# Designing a minibinder against a TfoX N-terminal domain protein

The target is a bacterial TfoX N-terminal domain-containing protein, or possibly one domain of it. The binder is a 76-residue minibinder.

Target sequence: MKPNLKNKYLEKIQGIVFDARPRLSSSSHQLEFKNCFGAVAGYLDNQIFITCGKFGLALRLPPKSLDKLFEQRGVKTLKYFKNGHIKKEYAVIPKYLLEDKIGFKKLIDKSILFAKK

Starting binder sequence: NEEEEKERKEYEYYYKELLKSYEKLKKMAEELGDEEVKEWVEDLKALLEIMKNGKPVSRDRMEFSYETVLDILEQQ

Structure prediction before any mutation:
């Protein structure tokens, strides 16, 4: 196991989800965080909604939310590898948006809802 | 109905492709002796076990995993 790098991503992603939705882990949906090809991904009932790795933190979001979000400065498409495929339905969330607690809670709620579809 | 049949065929397609990719990734891990690639083999194995057991896996997760593994295999 790589020392601390995956633990760092795991701690970050769990903290972010817990801060936004502290009761999600006790819901009727199965919440899991797993290693995912060098990153950590969060799953609800085996559907990805969030991932954290070298690229930062990314949310899986519906098209209307993505269109709107990509208008904001610093929002990027998700690539797991530099020259790899763009992961459709995902946006990498810049630090200033992660720190906007009210705004980010709304984004993660949309991500969670989208994963339940 | 036709939508259910399309979804089942798509699921079978991804399972077969991911299984082929798993065998290639496993060979790559053995040849390189790379612990990170070995971990990726285990990630893909876990997904394949979920799919084999018939648990729901979204098209997004199947496509995500397939594209990611193709990217890994093409790096070499």
């Amino acid at each position: 196991m790589k020392p601390n790098l995956k633990n760092k991503y795991l701690e970050k992603i769990q903290g972010i989800v817990f801060d936004a939705r502290p009761r999600l882990s006790s819901s009727s949906h199965q919440l899991e965080f797993k290693n995912c090809f060098g990153a950590v991904a969060g799953y609800l009932d085996n559907q990805i909604f969030i991932t954290c790795g070298k690229f930062g933190l990314a949310l899986r979001l519906p098209p209307k939310s993505l269109d709107k979000l990509f208008e904001q400065r610093g929002v990027k498409t998700l690539k797991y590898f530099k020259n790899g495929h763009i992961k459709k339905e995902y946006a990498v969330i810049p630090k200033y948006l992660l720190e906007d607690k009210i705004g980010f809670k709304k984004l993660i709620d949309k991500s969670i809802l989208f994963a339940k579809k | 109905n036709e939508e259910e049949e399309k979804e089942r065929k798509e699921y079978e397609y991804y399972y077969k492709e991911l299984l082929k990719s798993y065998e290639k990734l496993k060979k790559m891990a053995e040849e390189l002796g790379d612990e990170e690639v070995k971990e990726w083999v285990e990630d893909l194995k876990a997904l394949l076990e979920i799919m084999k057991n018939g648990k729901p896996v979204s098209r997004d997760r199947m496509e995500f995993s397939y594209e990611t593994v193709l990217d890994i295999l093409e790096q070499q």

The site consists mainly of strands and loops. At the start, the binder's helices 2 and 3 rest on the target's loop residues Phe37 and Phe81, and helix 3 also reaches its Ile48, Tyr80, His85, Lys87 and Tyr90.

All structures and outcomes here are model predictions, untested by experiment. Each trial changes the incumbent, meaning the best design so far.

## Trial 1: Glu36Ala, Leu44Tyr, Phe64Met

Problem: How do Glu36Ala and Leu44Tyr in helix 2 fare with Phe64Met in helix 3?

Solution: The variant scores far below the starting design, which stays. Binder Leu44 originally touches target Phe37, Phe64 nestles among target Cys36, Ile48, Tyr80, Lys87 and Tyr90, and Glu36 has no stable partner. The variant cannot be placed reliably on the target. Crowding at 44 or losing the ring at 64 could be responsible.

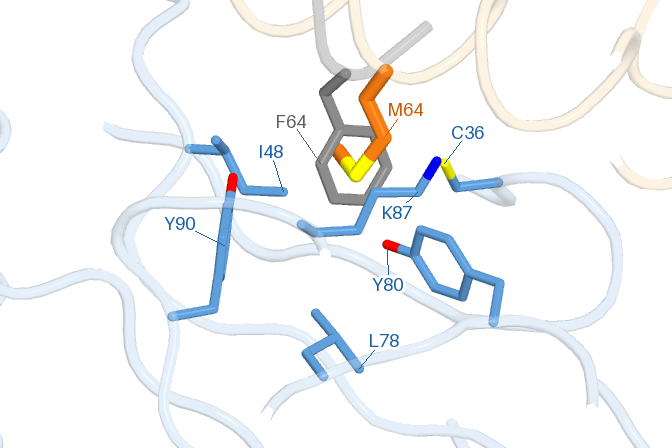
Phe64Met beside target Ile48, Tyr80 and Tyr90, with the old side chain gray, the new one orange and target residues blue. Each close-up shows one of several predicted models, with close polar atoms joined by dashes; the text goes by what most predictions agree on, which may be fewer bonds.

## Trial 2: Trp40Tyr

Problem: What follows from Trp40Tyr, an exchange of aromatics in helix 2?

Solution: It scores above the incumbent and is carried forward. Tryptophan touches target Phe37 and Phe81, whereas tyrosine keeps only Phe37, and binder Thr68 gains contact with target Tyr80. The smaller ring may let the helices settle better, though the contacts leave this uncertain.

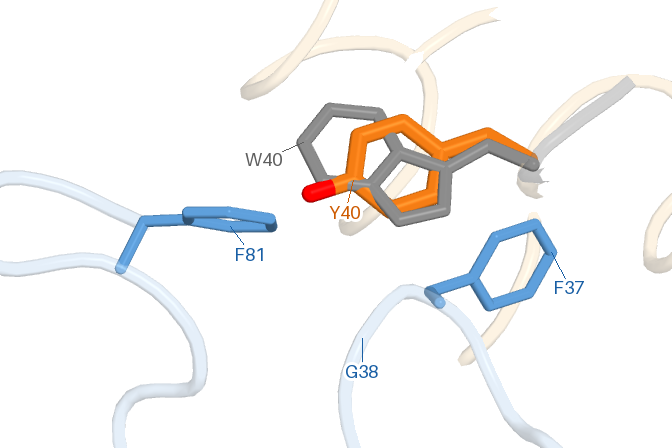
Trp40Tyr with target Phe37, Gly38 and Phe81.

## Trial 3: Ser65Val, Gln75Ile

Problem: Ser65Val and Gln75Ile make helix 3 more hydrophobic. What happens?

Solution: The pair scores below the incumbent and is dropped. Position 65 still touches target Phe37, and 75 target Phe81, but binder Asp60 loses its packing against target Arg60 and Tyr90 and its hydrogen bond to the latter. The beta-branched side chains may shift the helix.

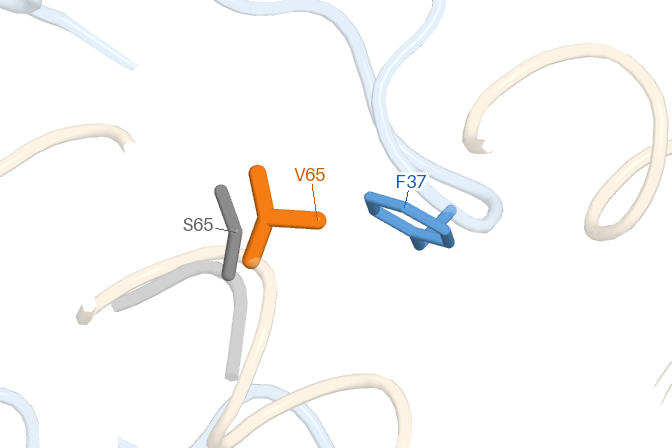
Ser65Val with target Phe37.

## Trial 4: Glu39Asn, Gln75Leu

Problem: What comes of Glu39Asn in helix 2 with Gln75Leu in helix 3?

Solution: The design scores about level with the incumbent, which remains. Position 39 trades a salt bridge to target Lys6 for a glancing contact with target Lys2, and 75 loses its hold on target Phe81. Neither original contact appears essential.

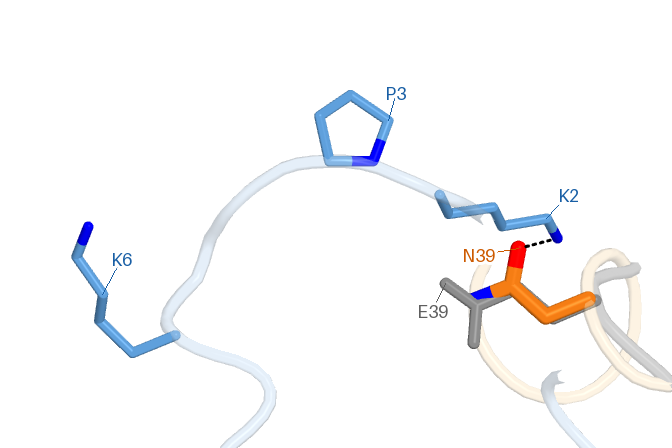
Glu39Asn with target Lys2, Pro3 and Lys6.

## Trial 5: Glu67Ala

Problem: Glu67Ala removes a charge from helix 3. How does it compare?

Solution: Alanine scores below glutamate and is not kept. It still touches target His85 but cannot form the salt bridge to target Lys88. Binder Phe64 also loses its backbone hydrogen bond to target Lys87, and Ile72 leaves target Phe37. An acid probably suits this lysine-rich loop.

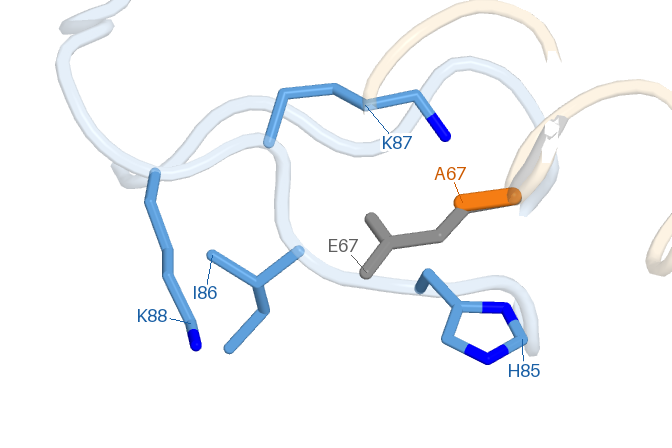
Glu67Ala with target His85, Lys87 and Lys88.

## Trial 6: Val37Tyr, Ile50Glu, Asp60Ser

Problem: Where do Val37Tyr and Ile50Glu in helix 2, plus Asp60Ser in helix 3, leave the design?

Solution: It scores about the same, so the incumbent stands. Binder Glu50 forms a salt bridge with target Lys34, which isoleucine only grazes. Ser60 hydrogen-bonds to target Gln47, giving up aspartate's salt bridge to target Arg60 and hydrogen bond to target Tyr90. Position 37 has no lasting contact either way. Gains and losses may cancel.

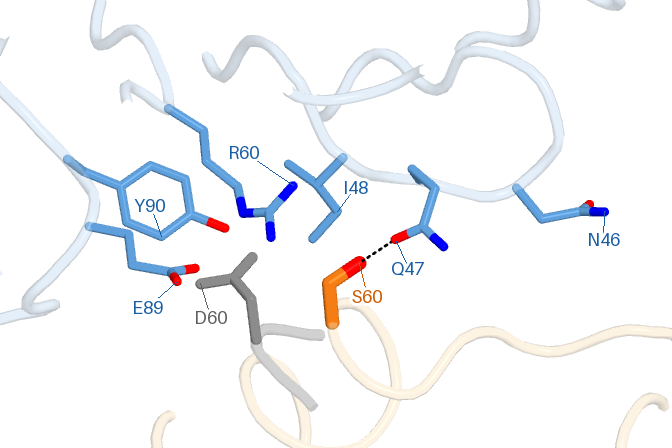
Asp60Ser with target Gln47, Arg60, Glu89 and Tyr90.

## Trial 7: Glu74Lys

Problem: What does the charge reversal Glu74Lys do near the end of helix 3?

Solution: It scores on a par with the incumbent and is not adopted. Neither side chain engages the target consistently, which may explain the indifference.

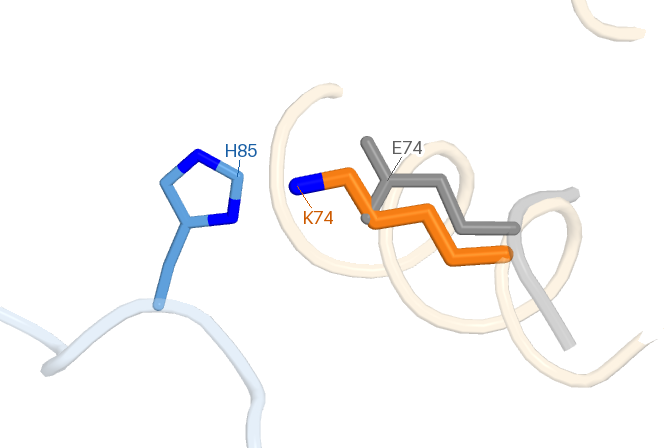
Glu74Lys with target His85.

## Trial 8: Val37Tyr, Asp60Ser, Phe64Tyr

Problem: How do Val37Tyr and Asp60Ser fare alongside Phe64Tyr in helix 3?

Solution: This combination scores above the incumbent, and all three changes are kept. Binder Tyr64 retains phenylalanine's packing, also touches target Cys36 and Thr51, and hydrogen-bonds to target Thr51 and Tyr80. Ser60 bonds to target Gln47 and the backbone of target Ile48, and removes an acid from beside target Glu89. Tyr37 still has no regular partner.

Comparison with trial 6 points to Tyr64, whose hydroxyl finds polar partners in a largely hydrophobic pocket. That trial also includes Ile50Glu, however, so the effect is not isolated.

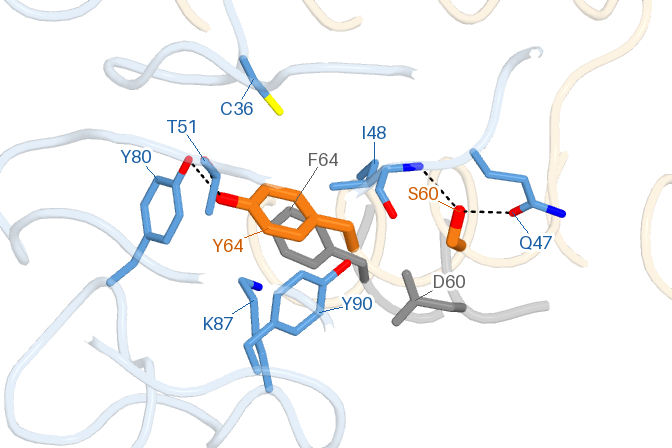
Phe64Tyr and Asp60Ser with target Gln47, Ile48, Thr51 and Tyr80.

## Trial 9: Arg59Ala, Thr68Asn

Problem: What is the effect of Arg59Ala and Thr68Asn, both in helix 3?

Solution: They score far below the incumbent and are discarded. Alanine loses arginine's salt bridge to target Glu89. Asn68 keeps threonine's contacts with target Phe37, Tyr80 and Lys87, but is more polar beside those rings. Either change could account for the drop.

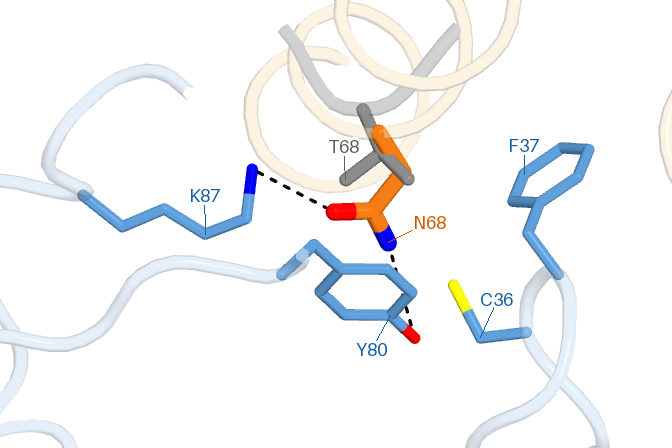
Thr68Asn with target Phe37, Tyr80 and Lys87.

## Trial 10: Leu44Phe

Problem: Leu44Phe adds an aromatic ring to helix 2. What results?

Solution: This single change scores far below the incumbent, so leucine stays. Both side chains touch target Phe37, but with phenylalanine, binder Val69 loses that ring and Tyr64 loses its hydrogen bond to target Tyr80. The extra bulk probably disturbs the seating of helix 3.

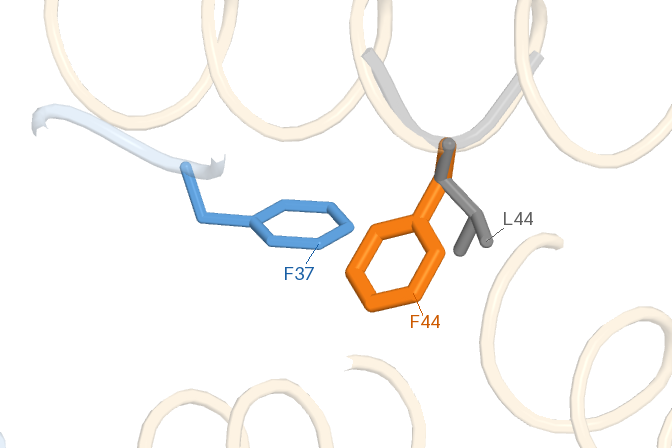
Leu44Phe with target Phe37.

## Trial 11: Arg61Glu, Glu67Ile, Asp71Asn

Problem: How does helix 3 respond to Arg61Glu, Glu67Ile and Asp71Asn?

Solution: The variant scores far below the incumbent and is dropped. Glu61 turns a like-charge pairing with target Lys34 into a salt bridge, and Ile67 rests against target His85 and Lys87, which glutamate only brushes. However, Asn71 loses the hydrogen bond to the target's His85 side chain, and binder Tyr64 loses its backbone bond to Lys87. Removing two acids beside this basic loop may outweigh the gains.

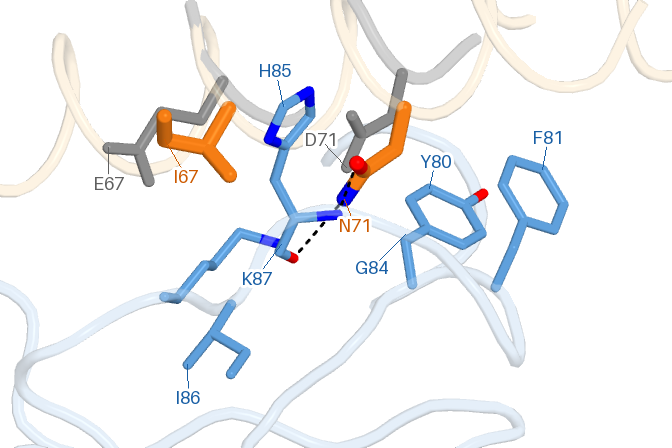
Asp71Asn and Glu67Ile with target Phe81, Gly84, His85 and Lys87.

## Trial 12: Glu36Lys, Leu44Asn, Glu67Asp

Problem: What happens with Glu36Lys and Leu44Asn in helix 2 and Glu67Asp in helix 3?

Solution: Together they score far below the incumbent, and none is kept. Lys36 forfeits the salt bridge that Glu36 makes to target Lys54 in the incumbent. Asn44 sets a polar amide against target Phe37, and the shorter Asp67 only skims target Lys87. Binder Tyr64 also parts from target Tyr80. Any of the three could contribute.

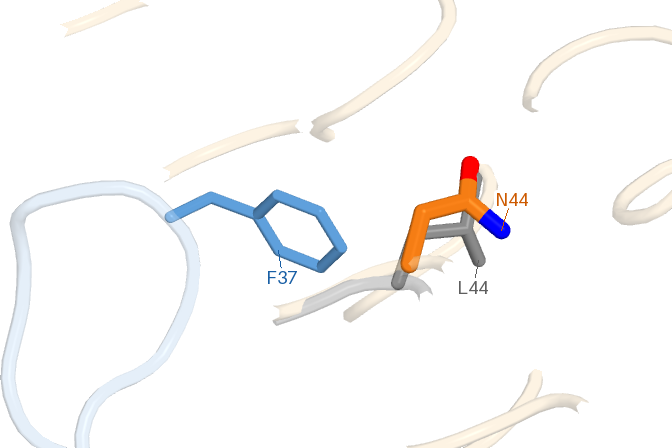
Leu44Asn with target Phe37.

## Trial 13: Glu63Met, Glu67Tyr, Ile72Val

Problem: Helix 3 receives Glu63Met, Glu67Tyr and Ile72Val. How does the design fare?

Solution: It scores below the incumbent and is set aside. Met63 removes a like charge near target Glu89 but finds no partner, and Tyr67 hardly reaches target Lys87. Val72 keeps target Phe81 while losing target Phe37. Thinner packing around that ring is one possible cause.

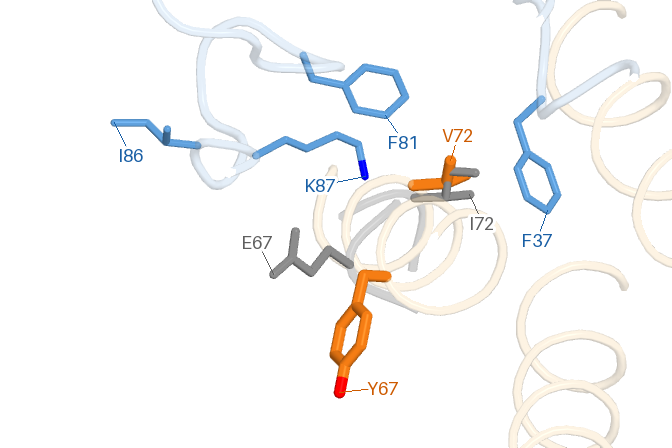
Ile72Val and Glu67Tyr with target Phe37, Phe81 and Lys87.

## Trial 14: Asp43Met, Glu63Ala

Problem: Asp43Met and Glu63Ala take an acid from helices 2 and 3 respectively. What follows?

Solution: The pair scores far below the incumbent, which stays. The binder adopts a different pose, with Met43 against target Lys110 and Leu113 and Ala63 unengaged. Asp43 normally touches target Asn35 and Phe37 and hydrogen-bonds to the latter's backbone. Methionine cannot replace that bond, which may help position the binder.

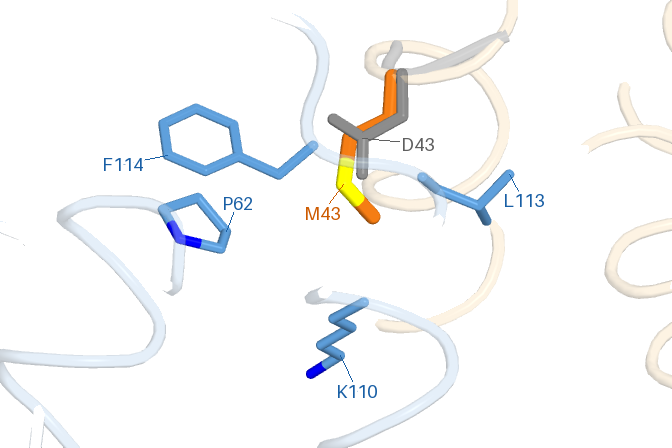
Asp43Met with target Lys110, Leu113 and Phe114, the old binder overlaid on the new pose.

## Trial 15: Glu36Leu

Problem: What does Glu36Leu do alone in helix 2?

Solution: Leucine scores far below glutamate and is discarded. The salt bridge to target Lys54 disappears and the binder docks differently, with Leu36 against target Arg21 and Leu24. An exposed hydrophobic side chain may encourage a competing placement.

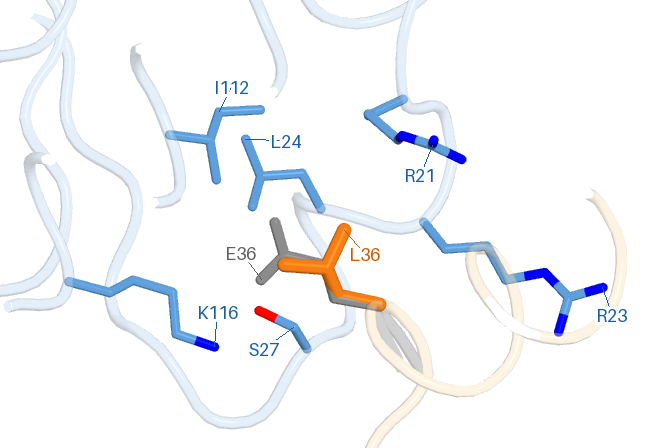
Glu36Leu with target Arg21 and Leu24, the old binder overlaid on the new pose.

## Trial 16: Ser60Asn, Glu63Leu, Tyr64Phe

Problem: How do Ser60Asn, Glu63Leu and Tyr64Phe in helix 3 compare?

Solution: They score below the incumbent and are not kept. Asn60 hydrogen-bonds to target Glu89 and Tyr90 instead of Gln47 and Ile48, while Leu63 has no firm contact. Phe64 stays in the pocket without the hydrogen bonds to target Thr51, Tyr80 and Lys87. This fits a useful tyrosine hydroxyl, again without isolating it.

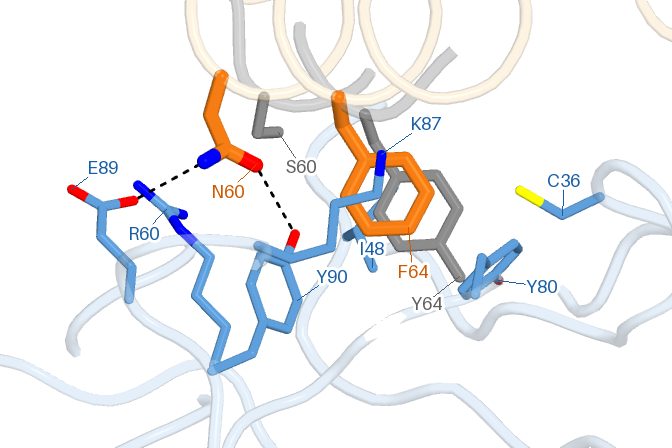
Tyr64Phe and Ser60Asn with target Ile48, Tyr80, Glu89 and Tyr90.

## Trial 17: Asp34Ser, Glu74Ala

Problem: What comes of Asp34Ser in a binder loop with Glu74Ala in helix 3?

Solution: The variant scores above the incumbent and replaces it. Neither new residue holds the target, and of the old pair only Glu74 grazes it, at His85. Binder Glu67 and Leu70 now lean on target His85, and Ser58 gains a hydrogen bond to target Gln47. Alanine may steady the helix, but direct contacts do not explain the gain.

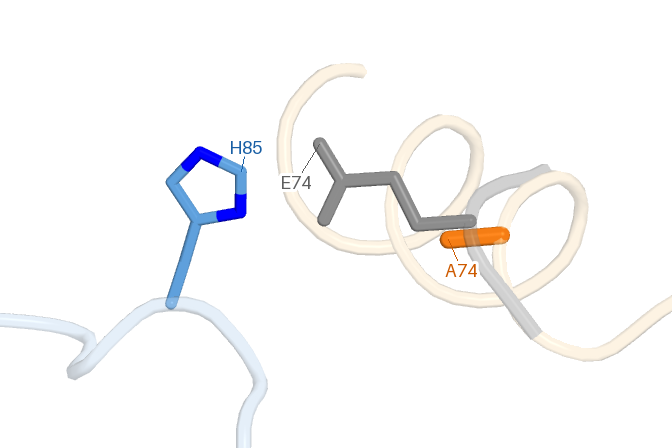
Glu74Ala with target His85.

## Trial 18: Ser60Leu, Arg61Tyr, Val69Phe

Problem: What happens when helix 3 takes Ser60Leu, Arg61Tyr and Val69Phe?

Solution: The result scores far below the incumbent and is dropped. Beforehand, binder Ser60 hydrogen-bonds to target Gln47, Arg61 lies against target Tyr43, and Val69 touches target Phe37. Afterwards, no dependable binding arrangement emerges. Lost polarity and added bulk are plausible causes that cannot be separated.

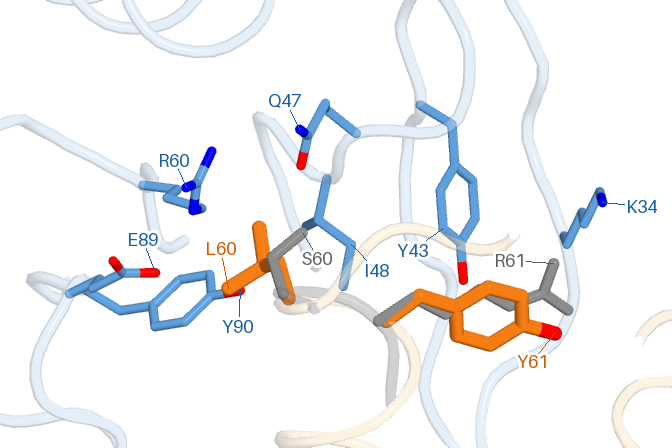
Ser60Leu and Arg61Tyr with target Tyr43, Gln47 and Arg60, the variant overlaid on the earlier design's pose.

## The resulting design

The best design comes from trial 17 and scores far above the start, with a confidently predicted interface. It carries Asp34Ser, Val37Tyr, Trp40Tyr, Asp60Ser, Phe64Tyr and Glu74Ala.

Final binder sequence: NEEEEKERKEYEYYYKELLKSYEKLKKMAEELGSEEYKEYVEDLKALLEIMKNGKPVSRSRMEYSYETVLDILAQQ

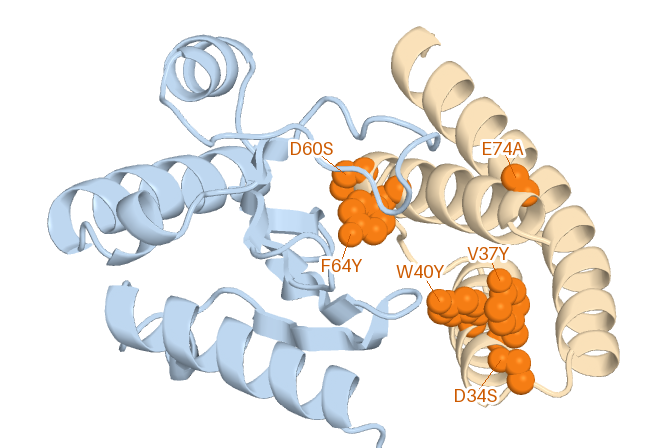
The whole final complex, with the target pale blue, the binder pale orange and side chains that differ from the start as orange spheres.

## What this target wants from a binder

The predictions favor a close fit around target Phe37, supplied by binder Tyr40, Leu44, Ser65, Thr68, Val69 and Ile72. Size appears to matter, since single changes favor tyrosine over tryptophan at 40 and leucine over phenylalanine at 44. Combined changes support tyrosine at 64, filling the pocket while bonding to target Thr51 and Tyr80, accompanied by a small polar residue at 60.

The favored designs also keep charged residues with specific partners. Binder Glu36, Asp43 and Arg59 pair with target Lys54, the Phe37 backbone and Glu89 respectively, although the Lys54 bridge is absent from the final model. Binder Glu67 and Asp71 face the target's basic His85 loop. Of these, only Glu36 and Glu67 are tested alone.

The predictions argue against crowding target Phe37, stripping acids from beside its His85 loop, or putting hydrophobic side chains at binder positions 36 and 43, where the leucine and methionine variants dock differently.